The target is the tail terminator from Aureliella helgolandensis, possibly just one domain of the protein.

Target sequence: MPTPIQELTIALQSAIAAELSIVIERRKIAYFTPGEVREGKYIIVGIGEDTNAKRGIDLLDLQVDLGYQIALPEPTESNPDPANNIPWSDEQEQKVDAIKQLFRPDGALRDRAIAGVNYLRMQNTPIYRPDMLLDNQIFTSVIRLEFRSENE

Starting minibinder: RRRRLRRRYSRRELLEMYREHYNDYFDNYQMYRYYKRNAPGGDEMDEYYNRWKNAQWELRLFIRFMRRQLAR

All structures and binding changes here are computational predictions, and none comes from a laboratory measurement.

## Variant 1: W57T

The replacement is W57T, and its predicted effect is a large loss of affinity. In the starting design, W57 on the binder's second helix lies against the target's L59, N118, R148 and S149. With threonine there, the binder can no longer be placed reliably on the target. A small side chain probably cannot cover the surface that the broad indole ring spans.

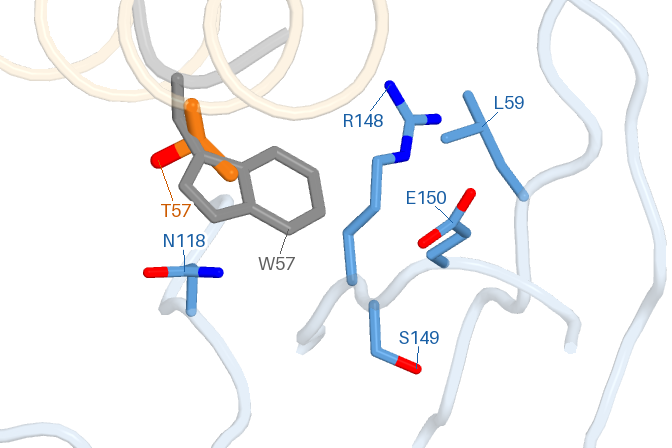
W57T beside the target's L59, N118, R148, S149 and E150, with the old side chain gray, the new one orange and target residues blue. Only one of the repeated predictions is pictured each time, with dashes for its possible hydrogen bonds; some don't hold up in repeat predictions, and the text doesn't count them.

## Variant 2: H21R and F62I

With H21R and F62I together, modelled binding holds steady. On the first helix, R21 keeps the histidine's hydrogen bond to the backbone of target R55, but loses target I57 and brings a positive charge near R55. On the second helix, I62 touches I57, where phenylalanine touched R55. Gains and losses may cancel, though the two effects cannot be separated.

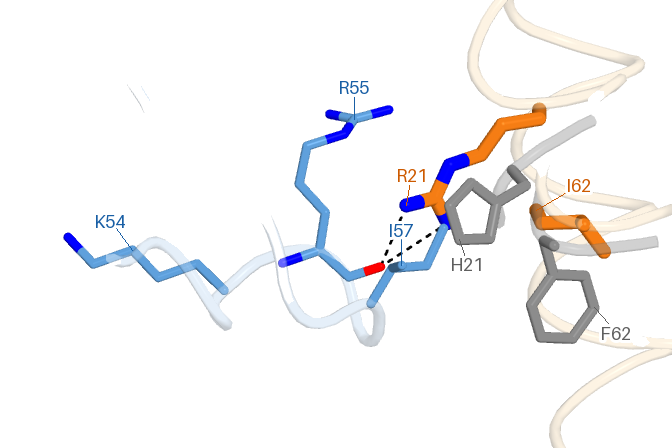
H21R and F62I with the target's K54, R55 and I57.

## Variant 3: R4K

The R4K variant is predicted to bind about as strongly as the starting design. R4, in the binder's N-terminal loop, forms a salt bridge with target D58, while lysine finds no lasting partner. That bridge appears to contribute little.

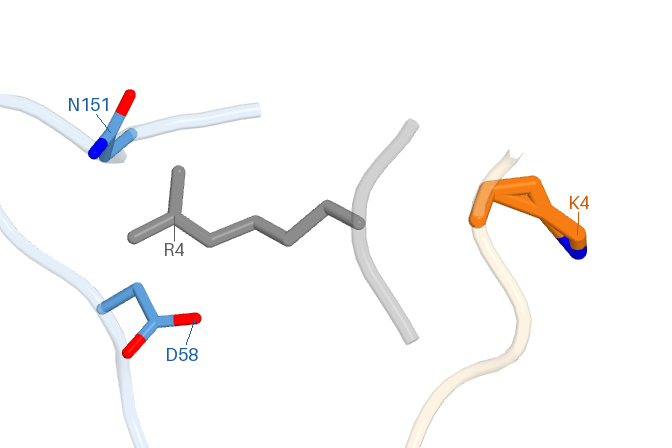
R4K with the target's D58 and N151.

## Variant 4: H21Y

H21Y is classed as affinity-enhancing in the prediction. Tyrosine keeps the hydrogen bond to the backbone of target R55 and the contact with target I57, while R55's salt bridge moves from binder D24 to E20. The larger ring may fit this spot better, although the contacts alone do not establish why. This variant becomes the working design.

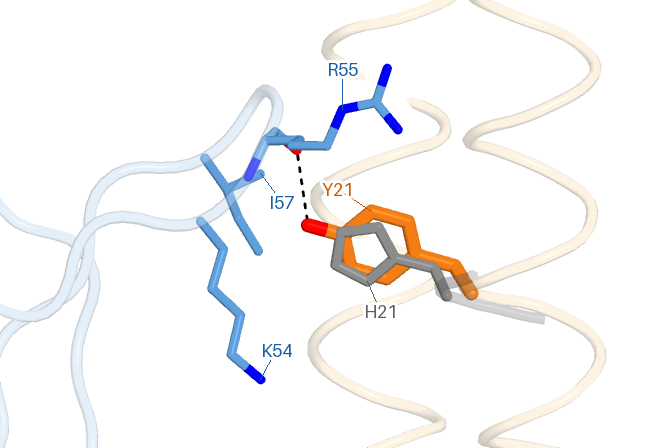
H21Y with the target's K54, R55 and I57.

## Variant 5: D46T

With D46T, predicted binding rises. The aspartate, on the second helix, pairs with target R104 and rests against P105. Threonine gives up the salt bridge but stays against the proline, and binder K53 gains a contact with target R110. An uncharged side chain may suit the nonpolar proline ring better than a carboxylate does. D46T joins H21Y in the working design.

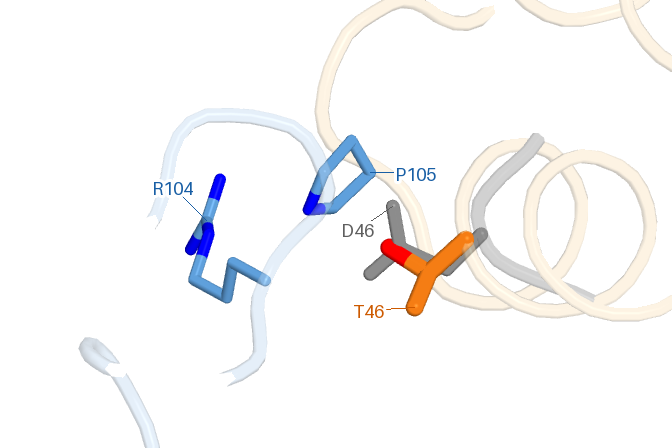
D46T with the target's R104 and P105.

## Variant 6: Y49W

The Y49W variant is expected to bind much less strongly. Y49, on the second helix, lies against the target's P105 and R110 and hydrogen-bonds to D111. Tryptophan only grazes R110, and binder K53 loses its hold on that arginine too. The site seems to need tyrosine's shape and the reach of its hydroxyl, which a bulkier ring does not reproduce.

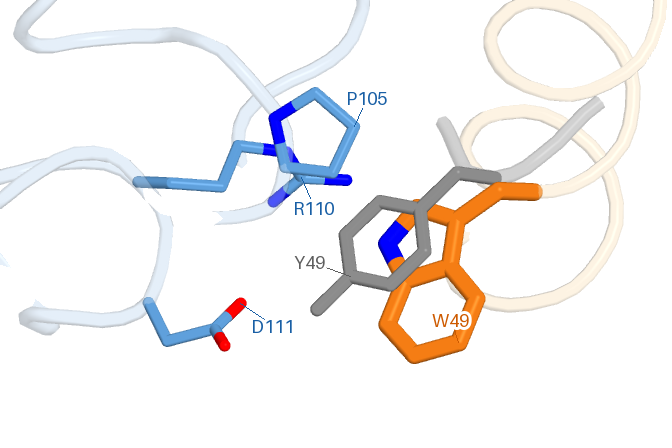
Y49W with the target's P105, R110 and D111.

## Variant 7: R3A

R3A comes out as affinity-neutral in the prediction. Neither arginine nor alanine at this position in the binder's N-terminal loop engages the target consistently, so shortening the side chain removes no interaction.

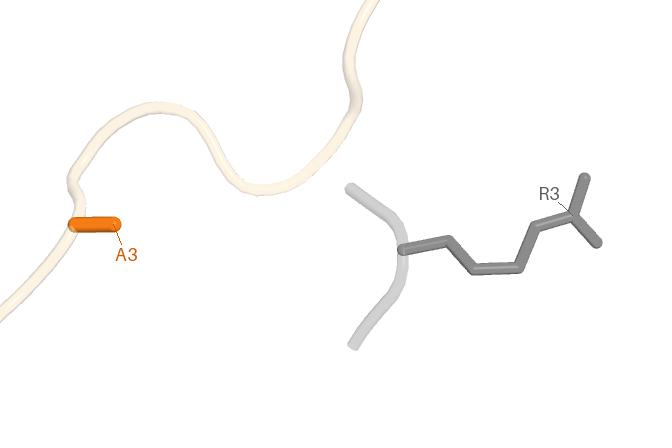
R3A, with the old binder overlaid on the new pose and no target residue near enough to draw.

## Variant 8: F62D and F65S

With F62D and F65S, modelled binding drops sharply. In the working design, these second-helix phenylalanines lie by one stretch of the target: F62 brushes R55 and I57, and F65 covers G56. The variant yields no dependable bound arrangement. Two polar side chains may strip away nonpolar cover or weaken the helix, but neither replacement can be blamed alone.

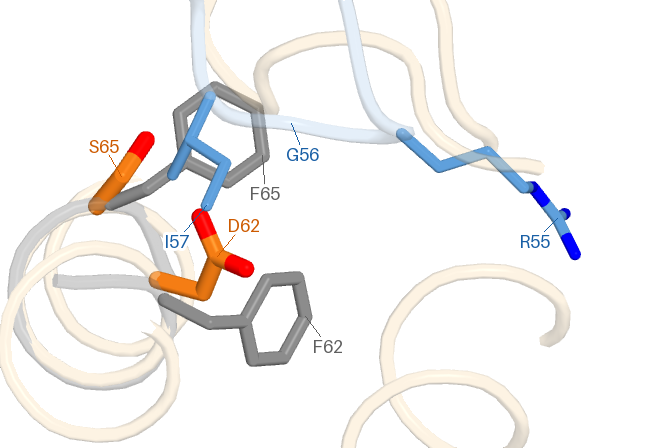
F62D and F65S overlaid on the earlier design's pose, with the target's R55, G56 and I57.

## Variant 9: E16Q

The E16Q variant is expected to bind about as strongly as the working design. E16, on the first helix, makes only glancing contact with target R55, and glutamine makes none that lasts. Binder E20 and Y21 settle against R55, and the charge at position 16 appears dispensable.

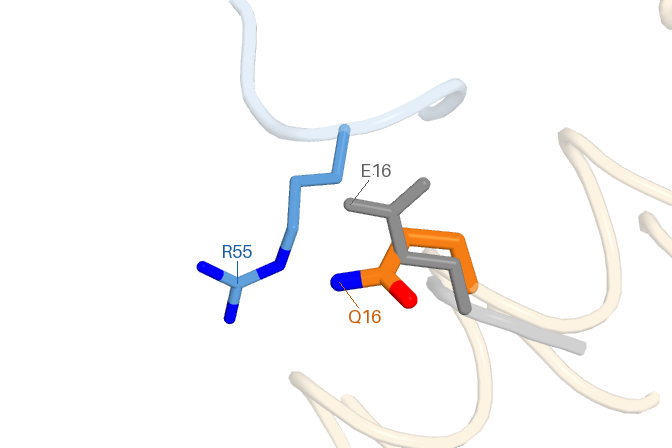
E16Q with the target's R55.

## Variant 10: F65A

For F65A, the predicted classification is affinity-neutral. Alanine loses the ring's contact with target G56, but binder R6 now touches the target's A53 and G56 and forms a backbone-to-backbone hydrogen bond with the glycine. The loop may be compensating. Losing this ring is therefore unlikely to explain variant 8 by itself, although serine need not behave like alanine.

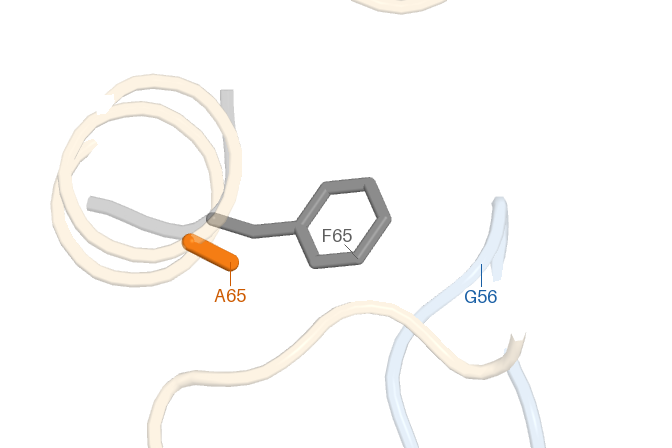
F65A with the target's G56.

## Variant 11: Y21R and N50S

With Y21R and N50S, computed binding falls steeply. R21 still touches target I57, but loses the hydrogen bond to R55's backbone and sits near the positive target K54. On the second helix, S50 keeps the asparagine's hydrogen bond to target R110 and trades contact with Y119 for a hydrogen bond to L120's backbone. Binder K53 and L61 also lose contacts.

Either replacement could be responsible. Arginine at 21 was tolerated in variant 2, but there it replaced histidine, came with F62I and kept the backbone bond.

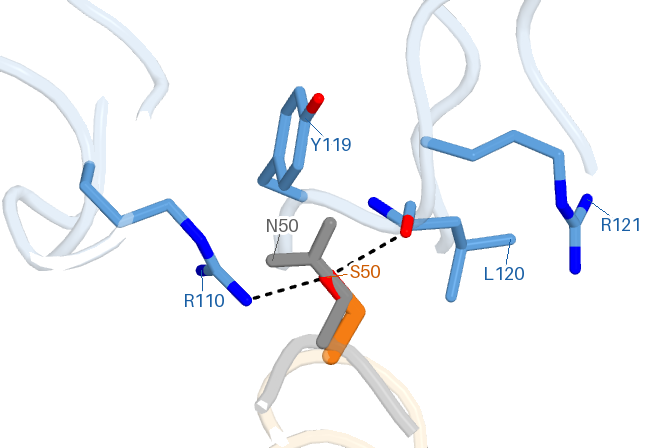
N50S with the target's R110, Y119, L120 and R121.

## Variant 12: Y9H and L61E

The variant with Y9H and L61E is predicted to bind less strongly. Y9, in the binder's loop, only skims target G56, and histidine has no stable contact. L61, on the second helix, lies against the target's I57 and E150. Glutamate loses that packing and puts a negative charge beside E150, whose salt bridge with binder R64 disappears. Repulsion and lost nonpolar contact make L61E the likelier cause, though it is not tested alone.

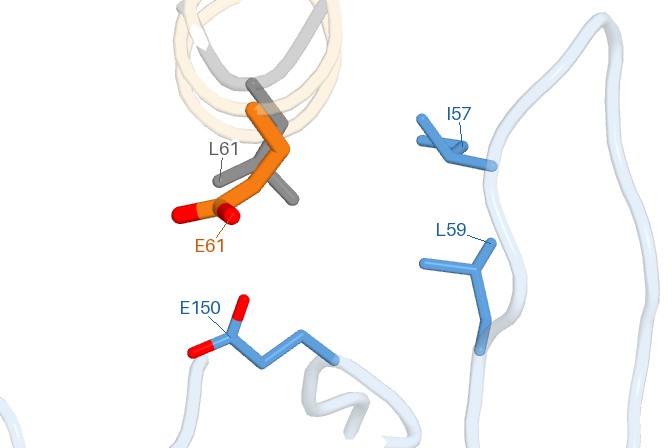
L61E with the target's I57, L59 and E150.

## Variant 13: T46V and N54T

The pair T46V and N54T is predicted to enhance affinity. V46 stays against target P105. Further along the second helix, T54 keeps both the asparagine's hydrogen bond to target N118 and its contact with L120. Binder Y21 also picks up target K54. The new side chains are less polar and may better suit the proline and leucine they face, but the gain cannot be assigned to either. Both enter the working design, alongside H21Y.

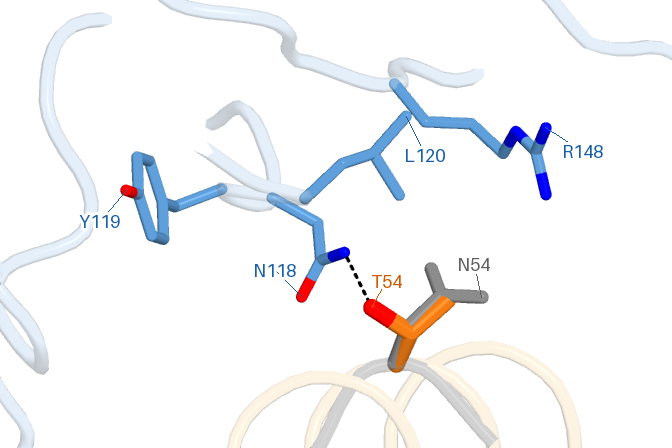
N54T with the target's N118, Y119, L120 and R148.

## Variant 14: R33L

With R33L, modelled binding stays level. This first-helix position has no persistent contact with the target as arginine or as leucine, which fits its indifference to the lost charge.

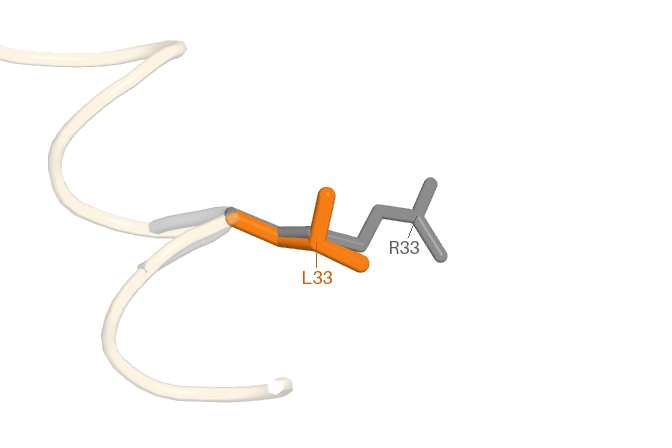
R33L, with no target residue close enough to show.

## Variant 15: R3A

The R3A variant, now made from the updated working design, is expected to bind just as strongly. As in variant 7, neither side chain at this loop position holds on to the target.

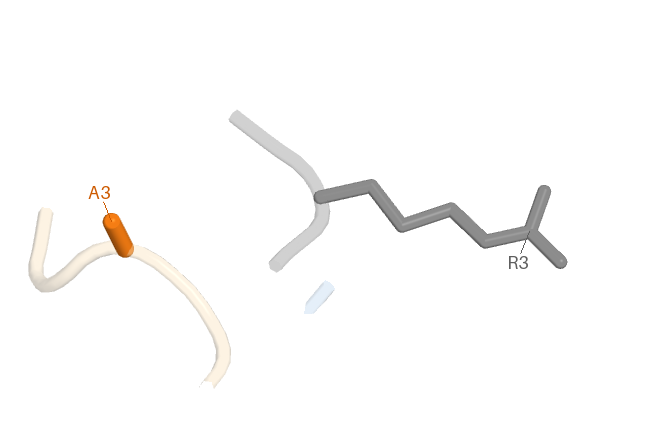
R3A, with the old binder superimposed on the new pose and no target residue within drawing range.

## Variant 16: Y21V and N50V

Y21V with N50V is classed as strongly affinity-reducing in the prediction. V21 touches target R55 but loses the tyrosine's backbone hydrogen bond and its contacts with the target's K54 and I57. V50 stays against target Y119 but cannot hydrogen-bond to R110. Binder E58 and L61 also slip off I57, and T54 off L120. Valine's lack of a polar group could matter at either position. As in variant 11, both change at once, so their shares are unknown.

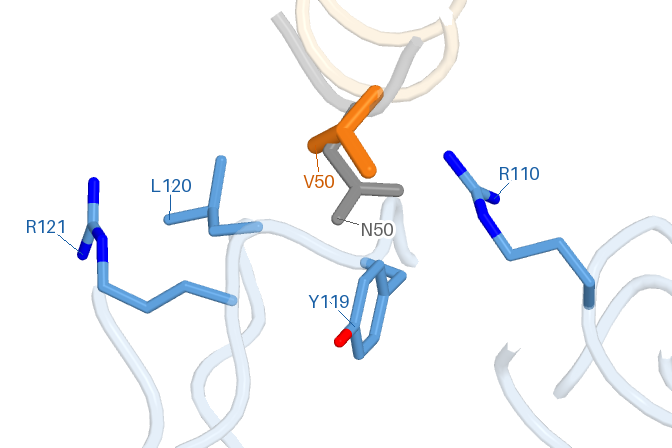
N50V with the target's R110, Y119, L120 and R121.

## Variant 17: R3A and W52Y

With R3A and W52Y, predicted binding is essentially unchanged. Neither binder position engages the target before or after. Although W52 is on the second helix among interface residues, a smaller ring seems to serve equally well there.

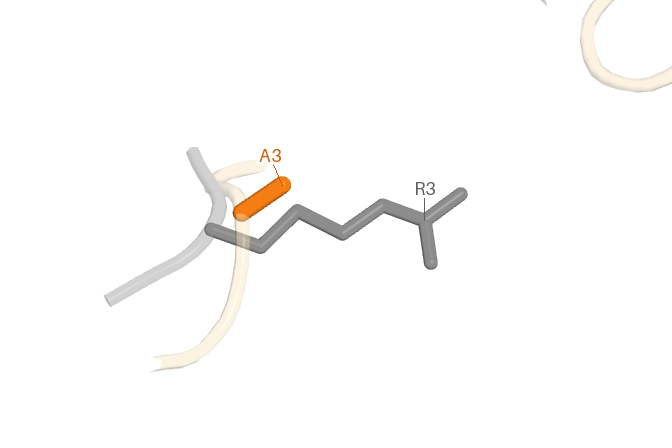
R3A, with no target residue near enough to appear.

## Variant 18: F65W

The F65W variant is predicted to bind about as strongly as the working design. Tryptophan still covers target G56 and adds a hydrogen bond to its backbone, while binder R6 loses a salt bridge with target D58. These may offset each other, and the replacement is not carried forward.

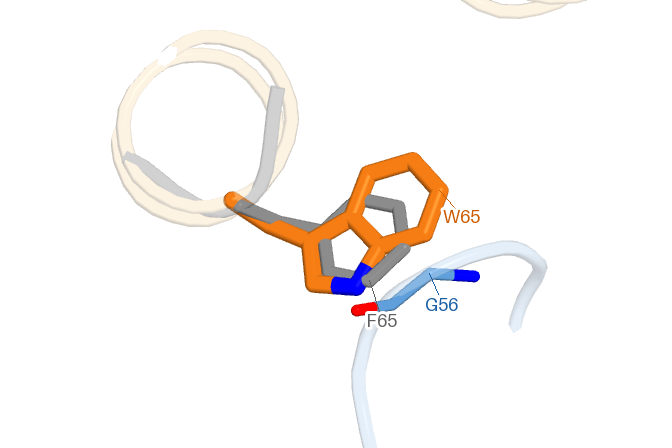
F65W with the target's G56.

## The final design and what the target favors

The best design overall is variant 13, which differs from the start by H21Y, D46V and N54T. It is predicted to bind far more strongly than the starting design, and its interface is modelled with confidence.

Final sequence: RRRRLRRRYSRRELLEMYREYYNDYFDNYQMYRYYKRNAPGGDEMVEYYNRWKTAQWELRLFIRFMRRQLAR

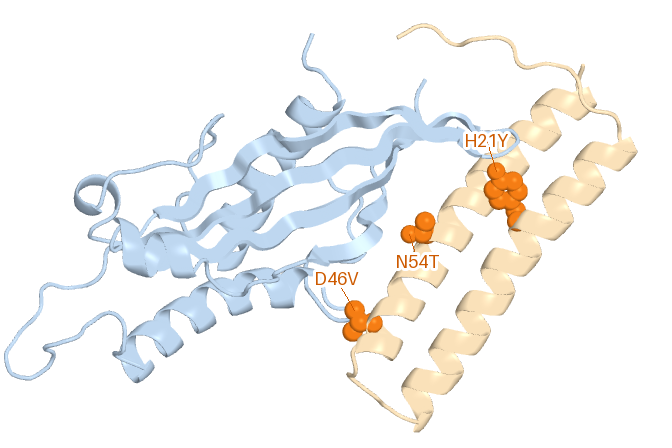
The whole final complex, with the target pale blue, the binder pale orange and the side chains that differ from the start as orange spheres.

The predictions favor an interface carried mainly by the binder's second helix. The clearest needs are a broad ring at 57, with tryptophan spanning the target's L59, N118, R148 and S149, and tyrosine at 49, reaching P105, R110 and D111. Threonine at 57 and tryptophan at 49 each bring a large predicted loss.

Position 46 favors a small uncharged side chain against target P105, even at the price of a salt bridge. Threonine at 54, supported only together with V46, hydrogen-bonds to target N118 while touching L120. Position 61 appears best kept nonpolar, with no acid beside target E150. Binder E58 pairs with the target's K54 and R148, and R64 with E150 and E152, though neither is tested by replacement.

On the first helix, the predictions favor tyrosine at 21, hydrogen-bonded to the backbone of target R55 and lying against K54 and I57. It is safest kept together with N50, which meets the target's R110 and Y119, since both variants that replace the pair fare much worse. Making 62 and 65 polar together is also disfavored, although 65 alone accepts alanine or tryptophan. Binder positions 3, 4, 16, 33 and 52 tolerate the replacements tried, with no predicted gain.